Designing a minibinder against a PaaI family thioesterase

The target is a PaaI family thioesterase from Mycoplasmatota, possibly one domain of the protein.

Target sequence: MKVVKKQKVSKMCLICGVENERGLKANFYEMENGQLVALFNSPNEFQSYPDRMHGGMISAILDETIGRTIWIHEPNCWGVTIDLQIKYRNPVPVNEPLLAIAEMTESKSRIFKGSGIIAKKDGTILAEGKGIFYKIKLNQIEAEGNEGEAVFYVPDDVKEIAIEHIIFKKS

Starting binder: GREDEPVSRQPLIQSRKLGPNRYRATVEFVARNRRGRIVERTTLRFDIISPTDDFNEVALAALREALRIEAAR

The two are predicted to dock like this:
């Protein structure tokens, strides 16, 4: 599946922050099918029991990935989480490259909804999420000059991500 | 063998719009160890002209200028 665009990241966000030494540093890609894909590999520091990620970190990854779907459709909006529901299907391993896949399921003037999963590269579904978010217009932030110091572009050569075999269910 | 040994290197690019087609860029070349900690950093700051407001395109123009500056040293 072709990558259309790599998304910007922040400085200190727990999930995407490039200078947060205690953060996951996930990378986010807009796909040609309208989905958002996060690529990440969790170190041991985010474990609960040995070899598996903490449920709170799983929810944070899904919150971030689902919320970022707004940028595919309305690049001048940010999402603030109102509600997040998580289903934990299988243990999410540490020290293994994983994917989160999300899409927007509904968009209204002030809110949007989305759903997402965490999966292994082989397509095994590990966790599922559904979220409701409040829209905040980016233009207010840009008018004060804050946008240019809040986000980073981190170029790479990722042009394709294999997701066609990963079954993503909307509900 | 030290935990300070870099295993990856990447550019981190910021830009701020100064006016029509004008941006102030900060390009940081960082080296990270195996745990993702920054262990080396080179920072370049300069202004660029870009005909587009697309964030990614402005950032790539900034990267090209940063690489040109480094090659001239």

Every structure and outcome here is a computed prediction, and none comes from a laboratory measurement.

What does Q10T/I13L do to the starting binder, our first template? In the binder's first strand, Q10 grazes target V154, while I13 makes a backbone hydrogen bond with target Y153 and rests against P155. Predicted binding is much weaker. T10 loses its contact, but L13 keeps both of isoleucine's and adds packing with Y153. The contacts do not explain so large a drop.

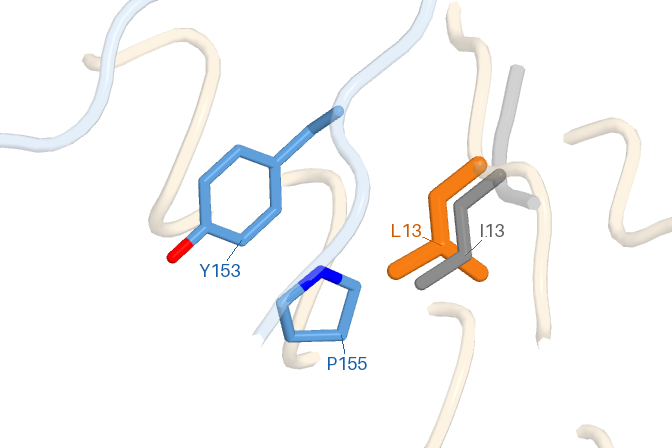
I13L beside target Y153 and P155, with the old side chain gray, the new one orange and target residues blue. Each close-up shows one of several predicted models, with close polar atoms joined by dashes; some don't hold up in repeat predictions, and the text doesn't count them.

How does I13A/Q14A/N56D fare? Besides I13, it changes Q14, which touches target F152 and hydrogen-bonds to the E149 backbone, and helix residue N56, which touches target K5 and Y153 and hydrogen-bonds to the K6 backbone. The combination is predicted to be very harmful, and the variant cannot be placed reliably on the target. Trimming the strand's side chains while removing the hydrogen-bond donor at 56 may undermine strand and helix together.

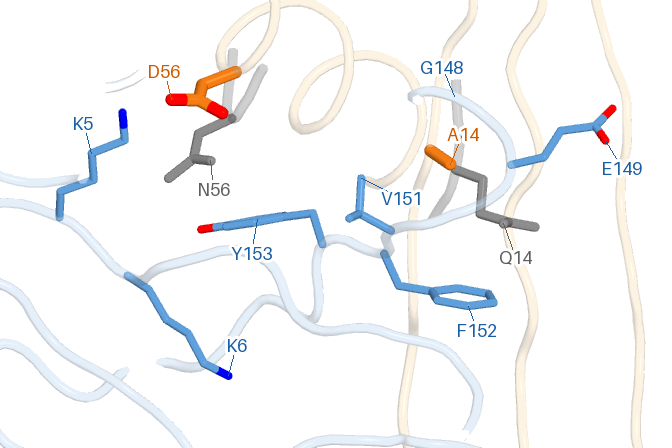
N56D and Q14A, laid onto the template's pose, with target K5, K6, E149, F152 and Y153.

What if Q14A is paired with L60A, where the binder's helix lies against target Y153? Predicted binding is weaker. A14 still touches target F152 but loses the hydrogen bond, and A60 falls short of the target. Added contacts from binder Q10 and L12 apparently cannot make up for the shortened side chains.

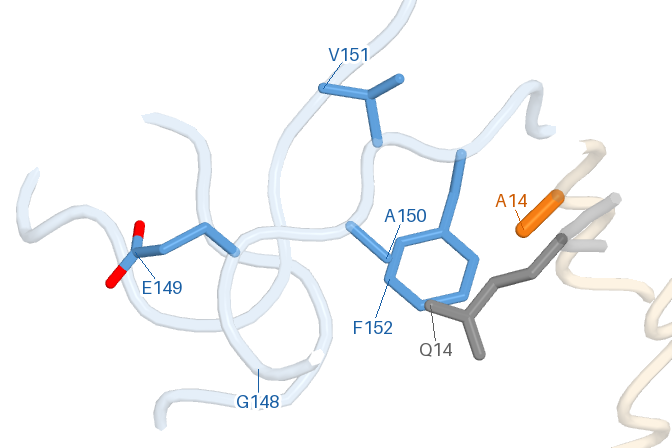
Q14A near target G148 through F152.

Now take E28S/F55M/N56T. Binder E28, in the second strand, sits near the like-charged target E19, and F55, next to N56 in the helix, nestles among target K8, V151, F152 and Y153. What follows? The replacements are predicted to be harmful. M55 and T56 keep only Y153, and that loss probably outweighs both the relief of charge repulsion and a new contact between binder L63 and target P155.

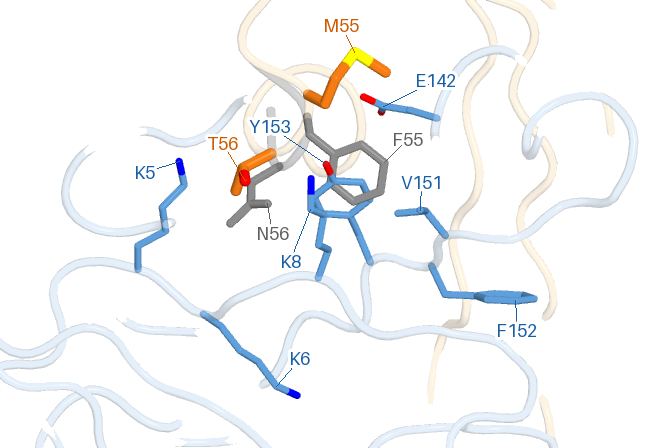
F55M and N56T with target K5, K6, K8, V151, F152 and Y153.

Binder A59 and L60 both lie against target Y153, so what does A59G/L60E do? Predicted binding is stronger, and this variant becomes the template. G59 only brushes the tyrosine, while E60 both lies against it and hydrogen-bonds to it. Binder Q10 also settles against target V154. Glutamate plausibly suits a tyrosine by offering a short hydrocarbon stretch and a polar tip, though glycine's share of the gain is unknown.

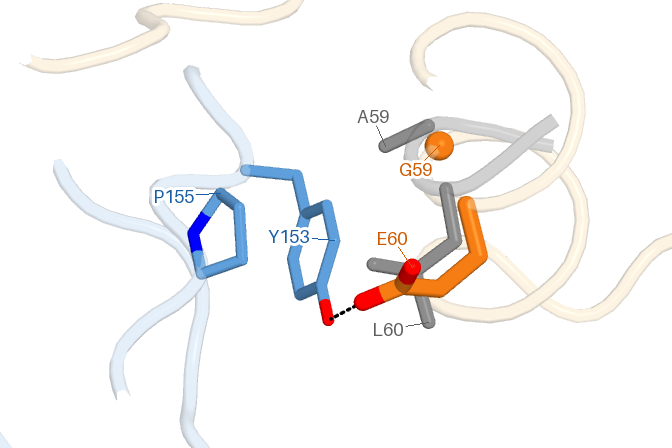
L60E and A59G beside target Y153 and P155.

Does T42E/L67E matter, given that neither T42 in the binder's third strand nor L67 in its helix has a lasting target contact? The pair is predicted to be harmless, with no real gain, so the template stays. Neither glutamate engages the target, which probably explains the indifference.

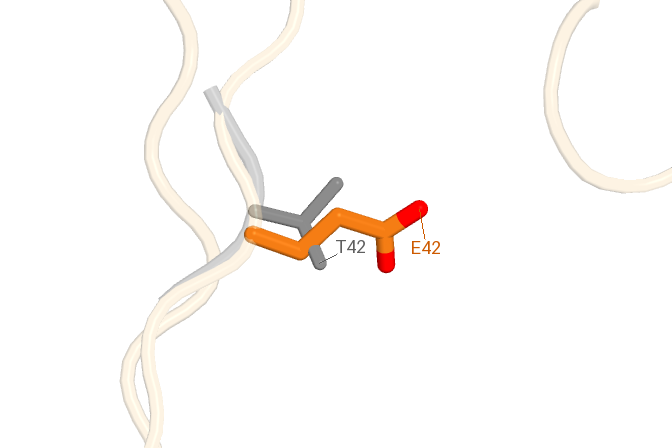
T42E, with no target residue near enough to draw.

In the template, Q10 touches target V154, Q14 now touches just F152, and loop residue R37 leans on target E21. What comes of Q10K/Q14N/R37Q? Binding is predicted to be weaker. N14 keeps F152 and gains a hydrogen bond to the target's V151 backbone, but K10 and Q37 both disengage. Those losses, including a positive charge beside an acidic residue, may cost more than the new bond returns.

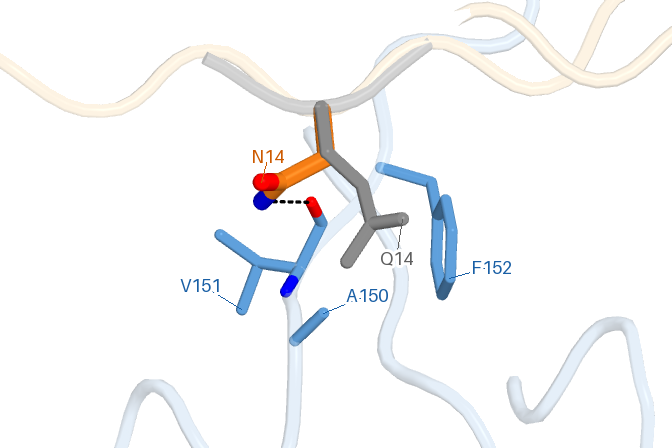
Q14N with target A150, V151 and F152.

What about N56Q/G59V/E60D, which changes helix residues around target Y153, including those hydrogen-bonded to it and to the K6 backbone? This set is predicted to be very harmful. Q56 bonds to Y153 instead of K6, V59 presses against Y153, and the shorter D60 loses contact. Binder F55 also lets go of target V151 and F152, although Q14 gains backbone partners. Side-chain length may matter here for seating the helix.

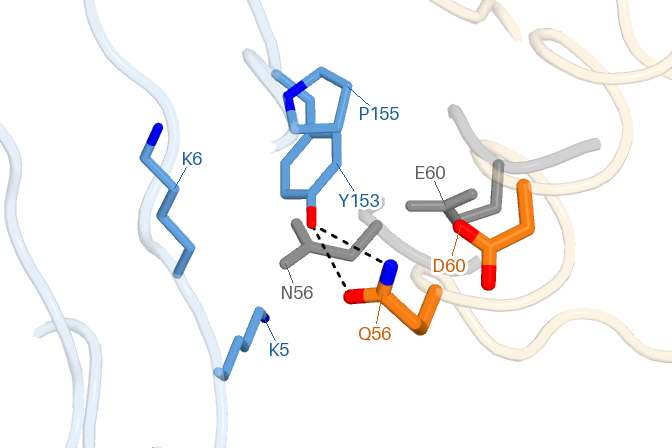
N56Q and E60D with target K5, K6, Y153 and P155.

Binder L12 fits among target V18, F152 and V154, loop residue D54 forms a salt bridge with target K5, and E60 bonds to Y153. How does L12F/D54T/E60K turn out? Predicted binding is far weaker. F12 keeps leucine's partners, but the salt bridge disappears, K60 touches Y153 without a hydrogen bond, and binder F55 loses target V151. The missing polar links are a likely cause, though the bulkier F12 could contribute.

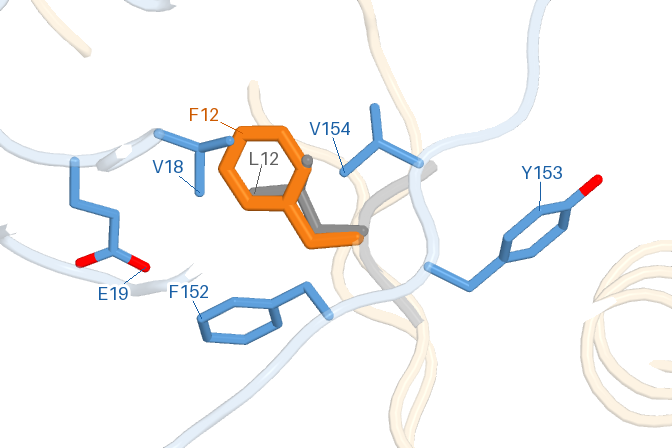
L12F among target V18, E19, F152, Y153 and V154.

What happens with F55L/E60Y, which alters the ring beside target K8 and V151 through Y153, along with Y153's hydrogen-bond partner? The prediction is for much weaker binding, and no dependable arrangement of the complex emerges. Leucine may cover too little of the site and tyrosine may be too bulky at 60, but there are no contacts to check this against.

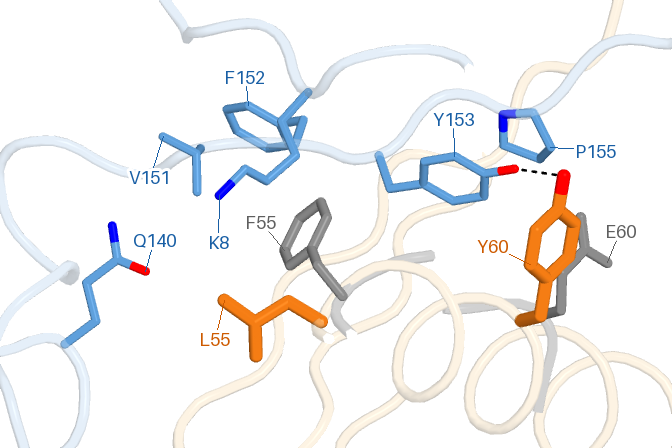
F55L and E60Y with target K8, V151, F152, Y153 and P155.

Consider L12Q/D54S/G59Y. It changes the leucine in the target's hydrophobic patch, the aspartate paired with target K5, and the glycine skimming Y153. What is the effect? It is predicted to be severely harmful, and the binder's position becomes uncertain. A polar group among nonpolar neighbors, a lost charge pair and a large ring in a small space could each be responsible.

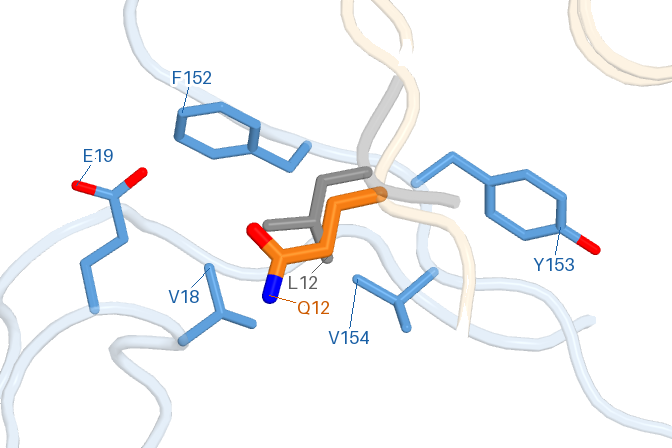
L12Q with target V18, E19, F152, Y153 and V154.

How does F55Y/E60Q compare, again changing the ring near target K8 and the residue bonded to Y153? Predicted binding is about unchanged, and the template is kept. Y55 gives up target V151 and F152 but touches K5, K8 and Y153 and hydrogen-bonds to the backbone of K6 and K8. Q60 retains the bond to Y153, while binder L12 loses V154. Gains and losses seem to balance, suggesting that an aromatic ring at 55 and a polar side chain of glutamate's length at 60 preserve what matters.

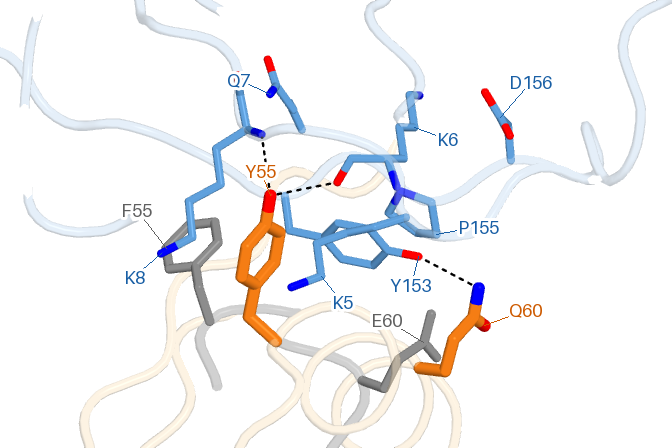
F55Y and E60Q with target K5 through K8, Y153 and P155.

Binder loop residue I38 rests on target E19, and N56 holds the K6 backbone. What does I38T/N56L give? Predicted binding is much weaker. T38 only grazes target E21, and L56 still touches K5 and Y153 but has no side-chain group for hydrogen bonding. Every replacement tried at 56 comes with a loss, which points to asparagine's particular fit, although none is tested alone.

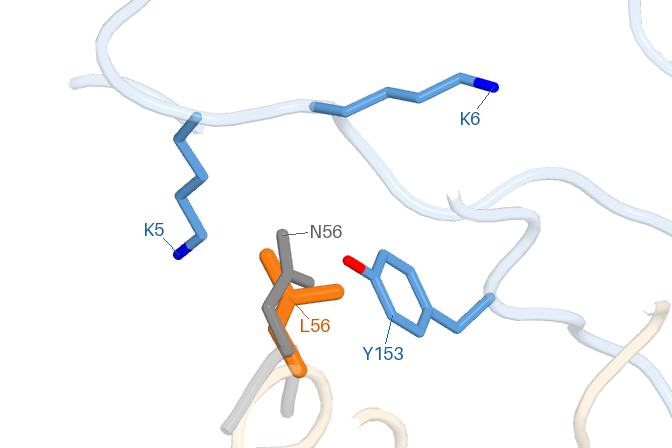
N56L with target K5, K6 and Y153.

What is the result of E28D/F55A, which shortens both the acid near target E19 and the side chain among K8, V151, F152 and Y153? The pair is predicted to be strongly harmful. D28 remains near the like charge, and A55 has only a faint contact with V151. Emptying the ring's site is the likelier cause.

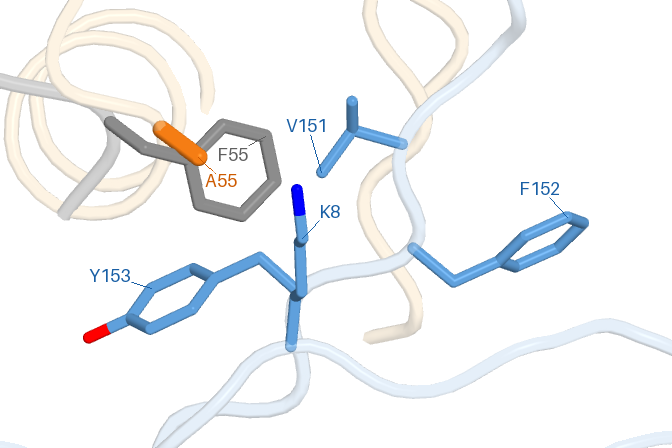
F55A with target K8, V151, F152 and Y153.

In the binder, strand residue P11 lies against target P155, E28 faces E19, and loop residue G36 brushes K25. What does P11A/E28S/G36N do? It is predicted to be helpful and becomes the template. A11 keeps P155, S28 removes the like-charge encounter, and N36 lightly touches target L24 and K25. Less repulsion is a plausible reason, and the earlier E28S variant may have hidden that benefit by also changing F55 and N56. Still, no variant isolates it.

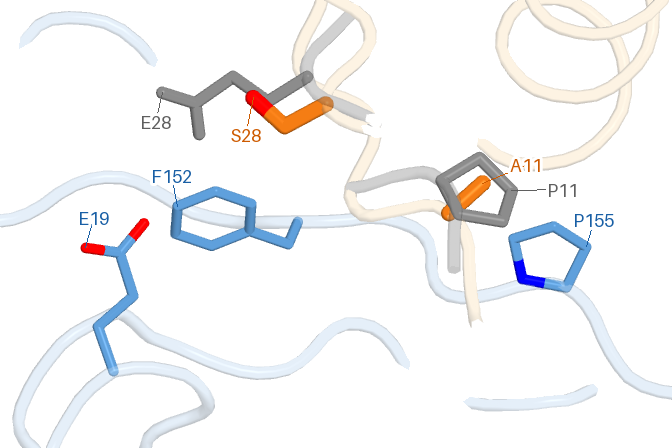
P11A and E28S with target E19, F152 and P155.

The best design overall carries P11A/E28S/G36N/A59G/L60E. Its interface is modelled with confidence, and its predicted binding is much stronger than the starting binder's.

Final binder: GREDEPVSRQALIQSRKLGPNRYRATVSFVARNRRNRIVERTTLRFDIISPTDDFNEVGEAALREALRIEAAR

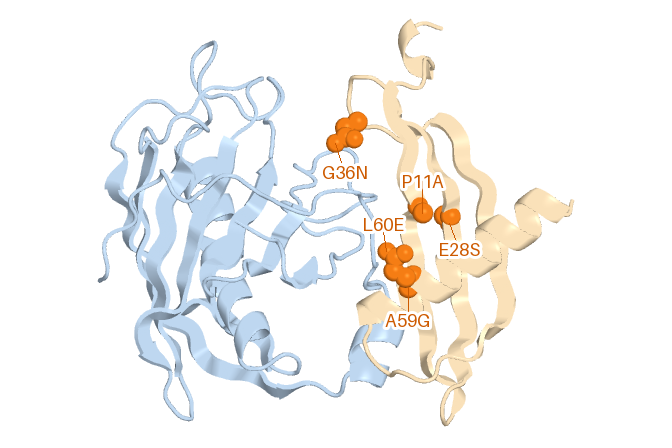
The final complex, with the target pale blue, the binder pale orange and side chains that differ from the start as orange spheres.

The predictions favor a binder that grips the target's V151 to P155 stretch with both a strand and a helix. On the strand, they favor leucine at 12 against target V18, F152 and V154, isoleucine at 13 with its backbone bonded to Y153, and glutamine at 14 beside F152. On the helix, they favor phenylalanine or tyrosine at 55, asparagine at 56 for the target's K6 backbone, a small residue at 59, and glutamate or perhaps glutamine at 60 to hydrogen-bond with Y153.

Around this core, the better designs keep binder D54 near target K5 and arginines near the target's acids, with R41 at E19, R37 at E21 and R35 at E45. The predictions argue against losing the ring at 55, replacing N56, crowding 59 or dropping the hydrogen bond at 60, and more tentatively against an acid at 28. Because all the replacements come in groups, each single-position preference remains an inference.